The target is a pyrin domain-containing protein from Euacanthomorphacea.

Target sequence: MPRSIKQLLAETLEDLSQKDLDKFVFQLLDRSGEPRVRRCRVEGKSRLDIVDVLVSTFTEDKAVDVTVEILGSIGCNHQAETLCEFSRSQWQHIWVIL

Starting nanobody, numbered sequentially along the chain: EVQLVESGGGVVQPGGSLRLSCVASRIIVSLSRMAWYRQTPGNQRDWLATILPSGSSFYADSVKGRFTVSRDNAKNTVYLQMNSLRPEDTALYYCRDYRFGYWGQGTLVTVSS

A model of the two together, with the target as the first chain:
């Protein structure tokens, strides 16, 4: 079965060093415009909790884009590209099965 | 089906510039994660740059500061501006759509004296 968007985001954040995760959270809180993530929802939270915040705030597809954007901005370009690659449309999966 | 057509490749001297184009059909580039890759003989394709639906972009370390990805939504086209070209940039350049995973046929860039 293909991995869910939540699972892909979780794997991505769990691969970050603590230093890179801190940069990620800083950039997430620093985003301008709506919807906004409040500090209380992410400060001191587990990486899995942060995934839940991303998905609930932005929806699944947009949460991937936000995550990729932040990873790129903090210099985690390989992780950003990997997430883009593995989050490809389920349409490709459907065609392979049929 | 989805079709991606790269163009703008050619021969250029070291230090020169080129602008590559990728015209897409049957996908909307402004709604897609679009990327540029390159390939030298005997090697796997190397990722270079990605542009997101938001317009944000990010780059492989090897080309950061020299290459810029952009798009023109009205023409359904993605661009790669390549500056300060080096002989090691010689390769076949591809654009890619991440939604369906399609590749173009490539456009050749040769950087030589």
């Amino acid at each position: 079965m293909p991995r869910s968007i939540k699972q892909l985001l979780a794997e991505t954040l769990e691969d970050l060093s603590q230093k890179d995760l801190d940069k990620f959270v800083f950039q997430l809180l620093d985003r301008s415009g709506e919807p906004r993530v409040r500090r209380c929802r992410v400060e001191g939270k587990s990486r899995l909790d942060i995934v839940d915040v991303l998905v609930s705030t932005f929806t699944e597809d947009k949460a991937v884009d936000v995550t990729v954007e932040i990873l790129g901005s903090i210099g985690c370009n390989h992780q950003a590209e990997t997430l883009c690659e593995f989050s490809r449309s389920q349409w490709q999966h459907i065609w392979v099965i049929l | 089906e989805v079709q991606l057509v790269e163009s703008g490749g050619g021969v250029v001297q070291p230090g020169g510039s080129l602008r590559l184009s990728c015209v897409a059909s049957r996908i909307i580039v402004s709604l897609s994660r679009m990327a540029w890759y390159r390939q030298t003989p005997g090697n796997q394709r190397d990722w270079l740059a990605t542009i997101l639906p938001s317009g944000s972009s990010f780059y492989a370390d090897s080309v950061k500061g020299r290459f810029t990805v952009s798009r023109d939504n009205a023409k359904n086209t993605v661009y790669l501006q390549m500056n300060s070209l080096r002989p090691e940039d010689t390769a076949l350049y591809y654009c890619r759509d991440y939604r369906f995973g399609y590749w173009g046929q490539g456009t050749l860039v040769t950087v030589s004296s």

All structures and binding changes described here are computed predictions, not laboratory measurements.

## Design 1: lysines in CDR2

The first edits to the template (the best design so far, initially the starting nanobody) are p.Leu52Lys + p.Ser56Lys. The binder's Leu52 rests on target Val68 and Glu69, and its Ser56 hydrogen-bonds to Glu69. A quick pass on this pair predicts that it hurts binding. No reliable pose emerges. Lysine could pair with glutamate, but that may not repay the loss of nonpolar packing and a short hydrogen bond.

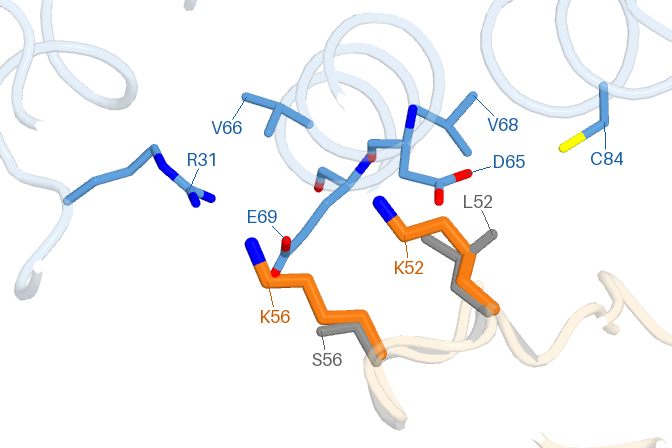
Overlay of p.Leu52Lys + p.Ser56Lys on the template pose near target Val68 and Glu69, with old side chains gray, new ones orange and target residues blue. Here and below, any dashes link polar atoms that lie close in one sampled model; the description keeps to bonds found in a majority of the models.

## Design 2: CDR1 and CDR2

In p.Arg33Tyr + p.Pro53Ser, the outgoing arginine forms a salt bridge with target Asp65, packs against Cys84 and hydrogen-bonds to Ser87. The proline only grazes Asp65. Following these edits, the binder is expected to bind less tightly. Its placement is uncertain, and the altered side chain at 33 cannot be separated from a possibly looser CDR2.

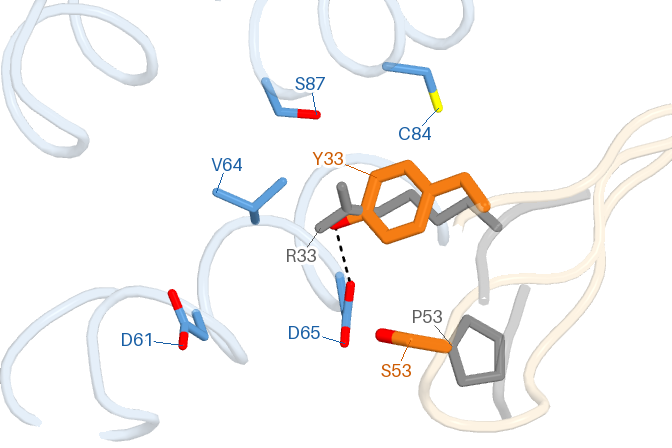
p.Arg33Tyr + p.Pro53Ser beside target Asp65, Cys84 and Ser87.

## Design 3: acidic side chains

Next is p.Leu52Asp + p.Phe58Asp + p.Tyr98Glu + p.Gly101Ala. Alongside the binder's Leu52, Phe58 covers target Val68, Gly72, Asn77, Ala80 and Glu81. The binder's Tyr98 hydrogen-bonds to target Glu81 and lies against Cys84 and Glu85, while Gly101 brushes target Arg88. The predicted consequence is weakened binding, with no dependable pose. The new carboxylates probably face repulsion from this glutamate-rich surface.

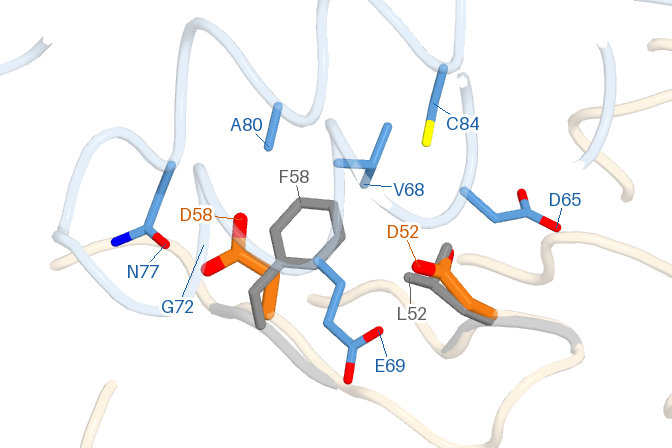
p.Phe58Asp + p.Leu52Asp overlaid on the template pose near target Val68, Glu69 and Asn77.

## Design 4: all three loops

The edits p.Arg33Met + p.Leu52Gln + p.Tyr98Val + p.Arg99Ser replace the binder's contacts with target Asp65, Val68, Glu81 and Trp91, respectively. At a first look, they seem to hurt predicted binding. The complex is poorly defined. Valine lacks tyrosine's reach and hydroxyl, and serine offers little to a tryptophan ring, though any of the edits could be responsible.

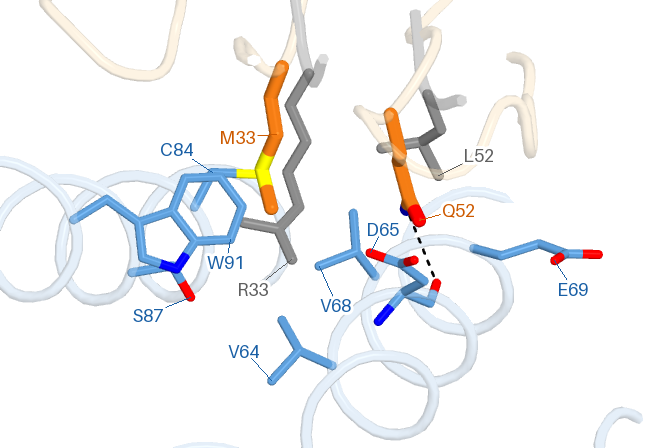
p.Arg33Met + p.Leu52Gln near target Asp65, Val68 and Cys84.

## Design 5: CDR3 aromatics

With p.Tyr98Trp + p.Phe100Tyr, the binder exchanges the ring that hydrogen-bonds to target Glu81 and another that skims target Trp91 and Gln92. It is then predicted to bind less tightly, and it finds no convincing position. Tryptophan can donate a hydrogen bond, but its geometry may not suit the space tyrosine fills.

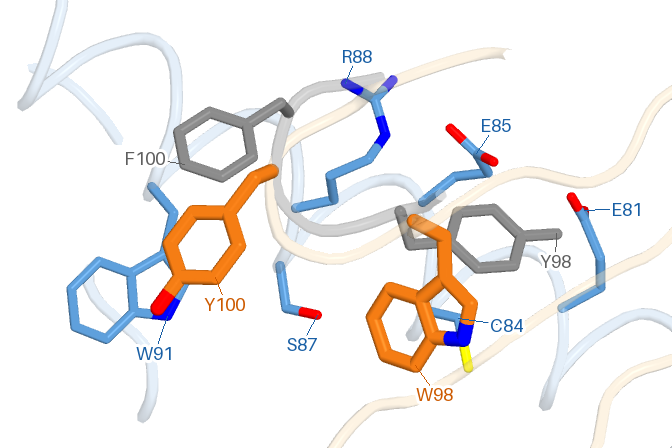
p.Tyr98Trp + p.Phe100Tyr near target Glu81, Glu85 and Trp91.

## Design 6: proline and histidine

In p.Arg33Pro + p.Phe58His + p.Arg99Lys + p.Gly101Ala, the old residues supply the salt bridge to target Asp65, the broad cover around Gly72, packing on Trp91 and a faint touch on Arg88. The computed consequence is weaker binding, without a trustworthy pose. Proline has no donor for Asp65 and may distort its strand, while histidine is more polar than the ring it replaces.

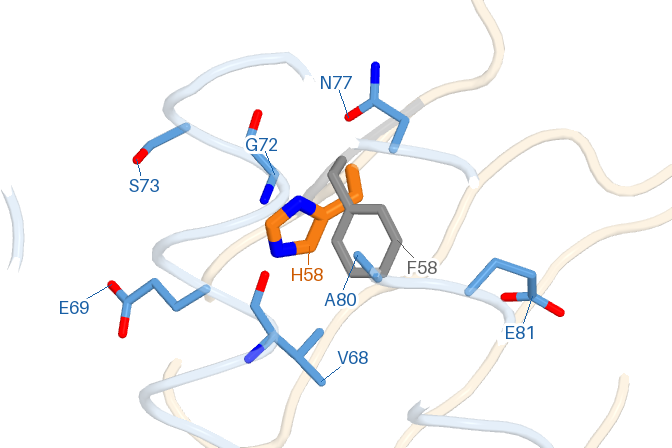
p.Phe58His overlaid on the template pose near target Val68, Gly72 and Ala80.

## Design 7: positions 52 and 98

The pair p.Leu52Trp + p.Tyr98Phe enlarges the residue on target Val68 and Glu69 and removes the hydroxyl from the ring at target Glu81. A quick prediction suggests that this hurts binding. The pose is unresolved. Phenylalanine cannot make tyrosine's side-chain hydrogen bond, and tryptophan may crowd the target helix.

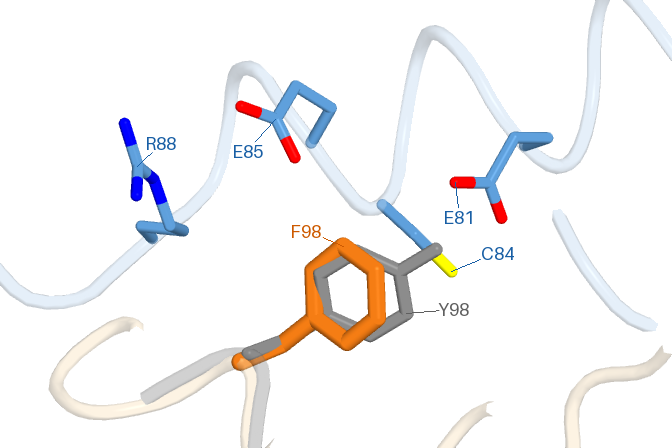
p.Tyr98Phe overlaid on the template pose near target Glu81, Cys84 and Glu85.

## Design 8: basic side chains

Here p.Phe58Arg + p.Phe100Lys replaces the ring spanning target Val68 to Glu81 and the one at the edge of target Trp91. After these edits, the binder is expected to hold the target less tightly. No clear arrangement appears. Despite the acids nearby, the patch under binder position 58 is largely uncharged and probably prefers a flat, nonpolar partner.

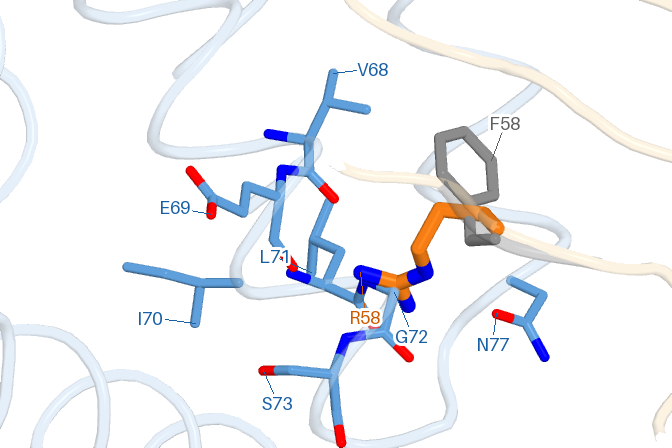
p.Phe58Arg overlaid on the template pose near target Val68, Gly72 and Asn77.

## Design 9: histidines in CDR2

The edits p.Leu52His + p.Phe58His change both binder residues that lean on target Val68. The modelled consequence is weakened binding, with the nanobody's position left in doubt. Burying polar ring nitrogens against a valine is a plausible cost.

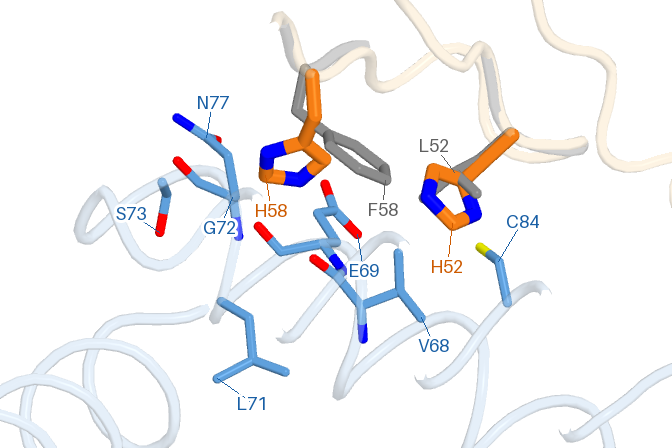
p.Phe58His + p.Leu52His overlaid on the template pose near target Val68, Glu69 and Gly72.

## Design 10: CDR2 and CDR3

Next comes p.Leu52Phe + p.Tyr59His + p.Tyr98Met + p.Phe100Gln. The binder's Tyr59 makes a backbone hydrogen bond to target Asn77, and the other residues meet target Val68, Glu81 and, marginally, Trp91. On a quick pass, the set seems to hurt predicted binding. No pose is credible. A backbone bond can survive a side-chain swap, so the lost tyrosine at 98 or the added bulk at 52 is a likelier cause.

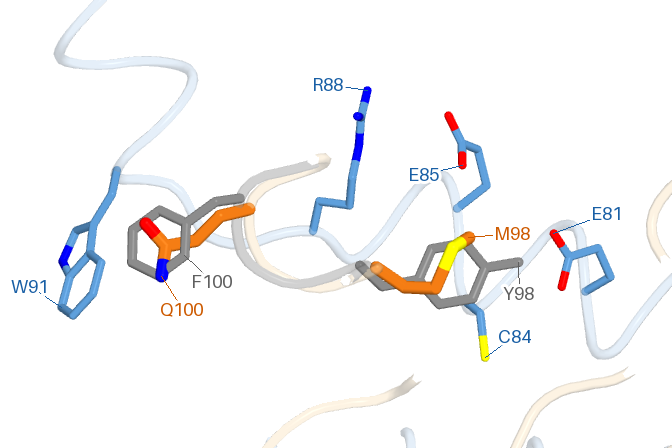
p.Tyr98Met + p.Phe100Gln overlaid on the template pose near target Glu81, Glu85 and Trp91.

## Design 11: isoleucines, arginine and tryptophan

In p.Leu52Ile + p.Pro53Ile + p.Tyr59Arg + p.Arg99Trp, the old residues contact target Val68 and Glu69, Asp65 (faintly), Asn77 and Trp91, respectively. Following these edits, the binder is predicted to bind more tightly, and it becomes the template.

The binder's Ile52, Ile53 and Arg59 keep their predecessors' contacts, while Trp99 now packs against target His93. Isoleucine preserves aliphatic character at 52, and tryptophan offers a broad surface while removing a positive charge from the vicinity of target Arg88. These may help, but no edit is tested alone.

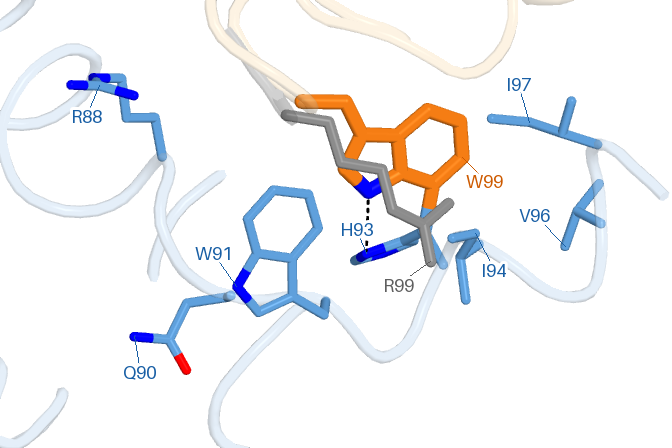
p.Arg99Trp near target Arg88, Trp91 and His93.

## Design 12: methionine and tyrosine

The pair p.Arg33Met + p.Phe100Tyr alters the binder's link to target Asp65 and Ser87, along with a ring that now rests on target Ile97. The predicted consequence is greatly weakened binding, and the pose becomes unreliable. Methionine cannot donate a hydrogen bond to Asp65, which may matter more than the added hydroxyl at 100.

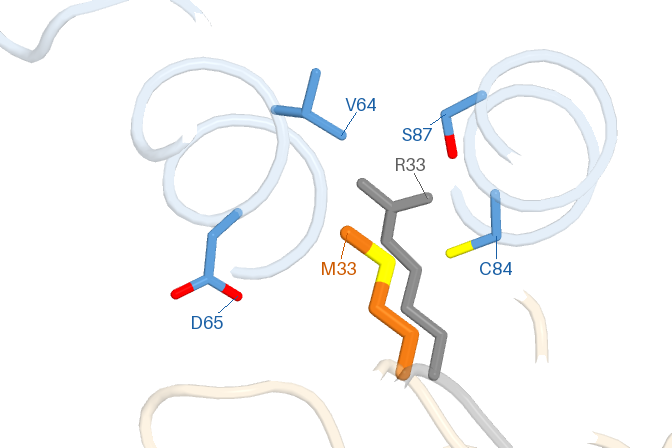
p.Arg33Met near target Asp65, Cys84 and Ser87.

## Design 13: rings and branches

The edits are p.Ile52Phe + p.Phe58Val + p.Tyr98Ile + p.Gly101Gln. The first two old residues share target Val68, the tyrosine bonds to target Glu81 and reaches Arg88, and the glycine just meets Arg88. At first pass, the combination seems to hurt predicted binding badly. No firm placement remains. Short, branched side chains probably cannot cover what the rings at 58 and 98 did.

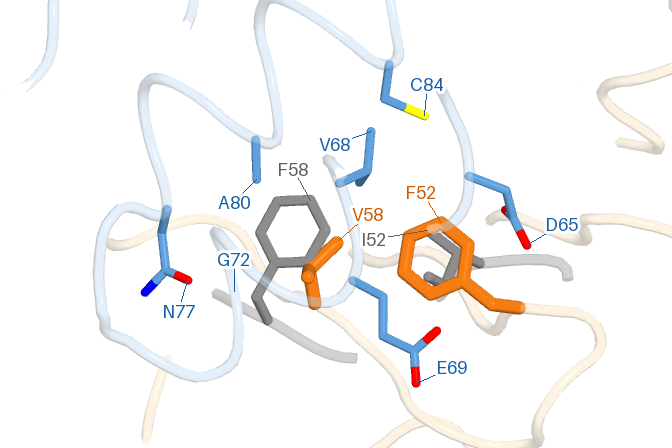
p.Phe58Val + p.Ile52Phe near target Val68, Glu69 and Gly72.

## Design 14: positions 33 and 97

In p.Arg33Tyr + p.Asp97Asn, the arginine still contacts target Asp65, Cys84 and Ser87, whereas the aspartate has no lasting contact. With these edits, the binder is expected to bind far more tightly, and it becomes the template.

The binder's Tyr33 hydrogen-bonds to target Asp65 and packs against it and Cys84. CDR2 also engages Asp65, through Ile52 packing and backbone hydrogen bonds at Ile53 and Ser54. In exchange, binder Thr50 loses its bond to target Glu81, Phe58 its packing there, and Arg59 its bond to target Asn77.

Tyrosine may let CDR2 settle around Asp65, while Asn97 may act indirectly on CDR3. Since p.Arg33Tyr also appears in the weaker-ranked design 2, its value seems to depend on the accompanying residues.

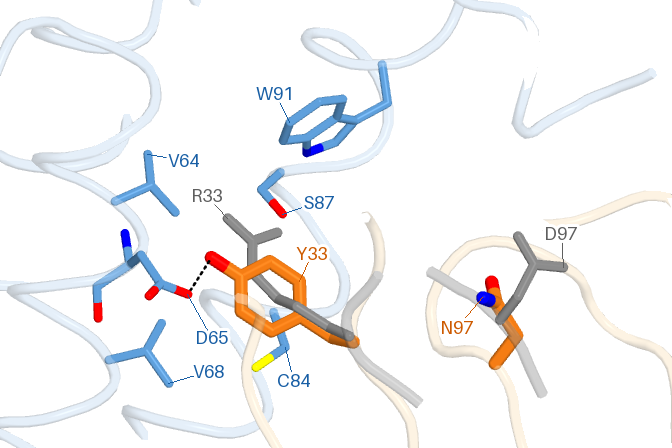
p.Arg33Tyr + p.Asp97Asn near target Asp65, Cys84 and Ser87.

## Design 15: positions 28 and 54

For p.Ile28Phe + p.Ser54Arg, the old isoleucine has no stable target contact, while the serine hydrogen-bonds to target Asp65 through backbone and side chain. The computed consequence is much weaker binding.

The binder's Phe28 reaches target Ile97. Its Arg54 keeps the backbone bond, packs on Asp65 and forms a salt bridge with target Glu69, but lies close to the like-charged target Arg31. Serine's side-chain bond is gone, as is the packing of binder Ser56 on Glu69. Repulsion and these losses may outweigh the new contacts.

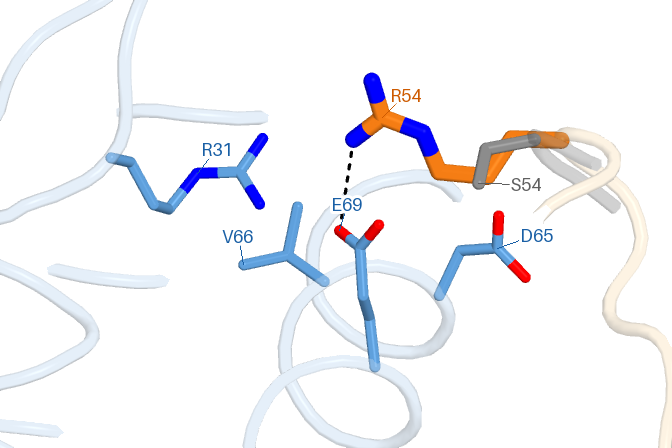
p.Ser54Arg among target Arg31, Asp65 and Glu69.

## Design 16: across the loops

Next is p.Leu31Ile + p.Tyr33Phe + p.Ser56Lys + p.Trp99Met. The binder's Leu31 skims target Trp91, Tyr33 bonds to target Asp65, and Ser56 to target Glu69. In this template, binder Trp99 packs on target Ser87, Arg88 and Trp91, with hydrogen bonds to Ser87, the Cys84 backbone and, through its own backbone, Arg88. A quick prediction suggests severe harm to binding. The pose is undetermined, plausibly because the tyrosine hydroxyl and tryptophan ring disappear together.

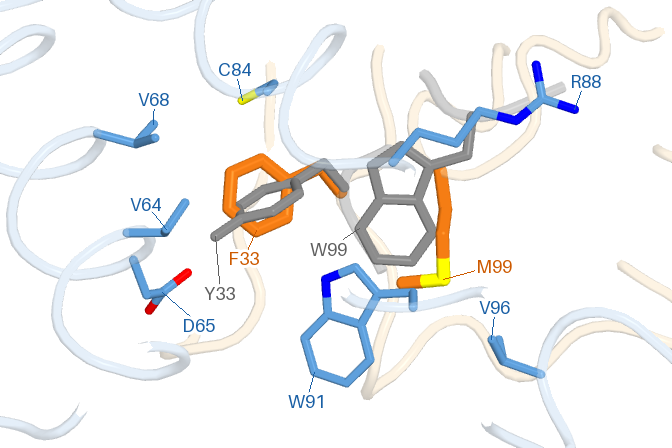
p.Trp99Met + p.Tyr33Phe overlaid on the template pose near target Asp65, Cys84 and Trp91.

## Design 17: mostly peripheral positions

Of the residues changed by p.Ile27Trp + p.Ile28Val + p.Ile53Thr + p.Phe100Leu, only Ile53 now has steady contacts, bonding through its backbone to target Asp65 and packing on Trp91. Following these edits, the binder is predicted to bind far less tightly, with no secure pose. Threonine may pack poorly against Trp91, but the contacts alone do not explain so large a drop.

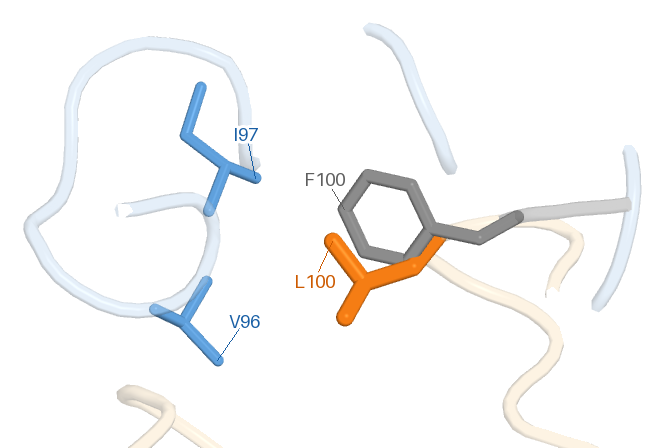
p.Phe100Leu overlaid on the template pose near target Val96 and Ile97.

## Design 18: revisiting positions 52 and 99

The set p.Leu31Phe + p.Ile52Leu + p.Ser56Thr + p.Trp99Arg changes the binder's light touch on target Trp91, its packing from Asp65 to Glu69, its hydrogen bond to Glu69 and its network around Ser87. The predicted consequence is weakened binding.

The pose shifts. The binder's Phe31 meets target His93, Ile28 meets target Val96, and Tyr33 gains target Ser87 and Gln90, while Thr56 keeps the Glu69 bond. However, target Asp65 loses packing from binder positions 33 and 52 and backbone bonds from 53 and 54. The binder's Arg99 packs on target Arg88, Gln90 and Trp91 but lacks tryptophan's hydrogen bonds. Its repulsion from Arg88 may contribute to the shift.

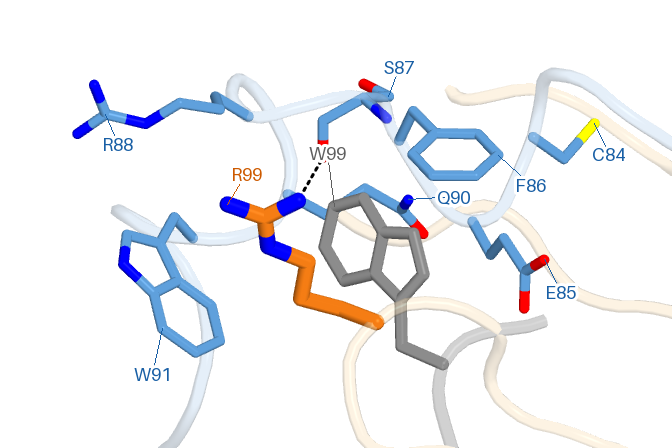
p.Trp99Arg near target Arg88, Gln90 and Trp91.

## Design 19: hydrophobic substitutions

In p.Arg26Ile + p.Ile27Phe + p.Phe58Val + p.Tyr98Leu, the old arginine lies against target Leu98 and the isoleucine has no persistent contact. The rings cover the target's Gly72 patch and its Glu81 to Glu85 stretch. A quick pass predicts that these edits hurt binding heavily. No reliable complex emerges, and as in design 13, aliphatic side chains seem poor substitutes for these rings.

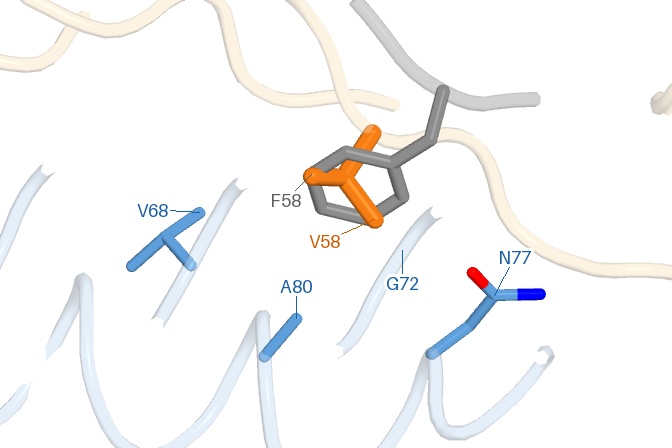
p.Phe58Val near target Val68, Gly72, Asn77 and Ala80.

## The resulting nanobody

Design 14 is the best overall, with a confidently modelled interface and much stronger predicted binding than the start. It carries p.Arg33Tyr + p.Leu52Ile + p.Pro53Ile + p.Tyr59Arg + p.Asp97Asn + p.Arg99Trp.

Final sequence: EVQLVESGGGVVQPGGSLRLSCVASRIIVSLSYMAWYRQTPGNQRDWLATIIISGSSFRADSVKGRFTVSRDNAKNTVYLQMNSLRPEDTALYYCRNYWFGYWGQGTLVTVSS

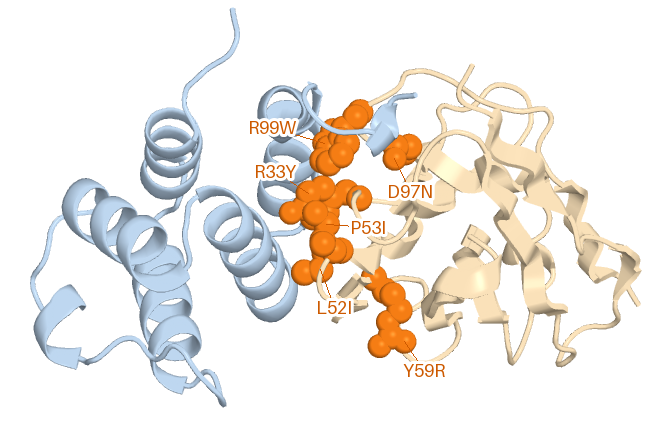
The final complex, with the target pale blue, the binder pale orange and side chains that differ from the start as orange spheres.

## What this target wants

The predictions favor neutral hydrogen-bond donors and close packing against the target's acidic helices. At target Asp65, that means Tyr33, aliphatic Ile52 and Ile53, and a small Ser54 on the binder. Target Glu69 is served by a small hydroxyl side chain at binder position 56.

Aromatic binder residues carry much of the rest. Phe58 covers the target patch around Val68 and Gly72, while Tyr98 and framework Tyr37 bond to target Glu81, with framework Trp47 packed alongside. Trp99 combines packing and hydrogen bonding from target Cys84 to Trp91. The binder's Arg96 supplies a salt bridge to target Glu85.

The predictions disfavor replacing the rings at binder positions 58 and 98, placing bulky or polar residues at 52, and leaving 33 without a donor. They also argue against acids facing the target's glutamates and positive charges beside target Arg31 or Arg88. Because every design combines edits, these preferences are inferred from patterns rather than established one residue at a time.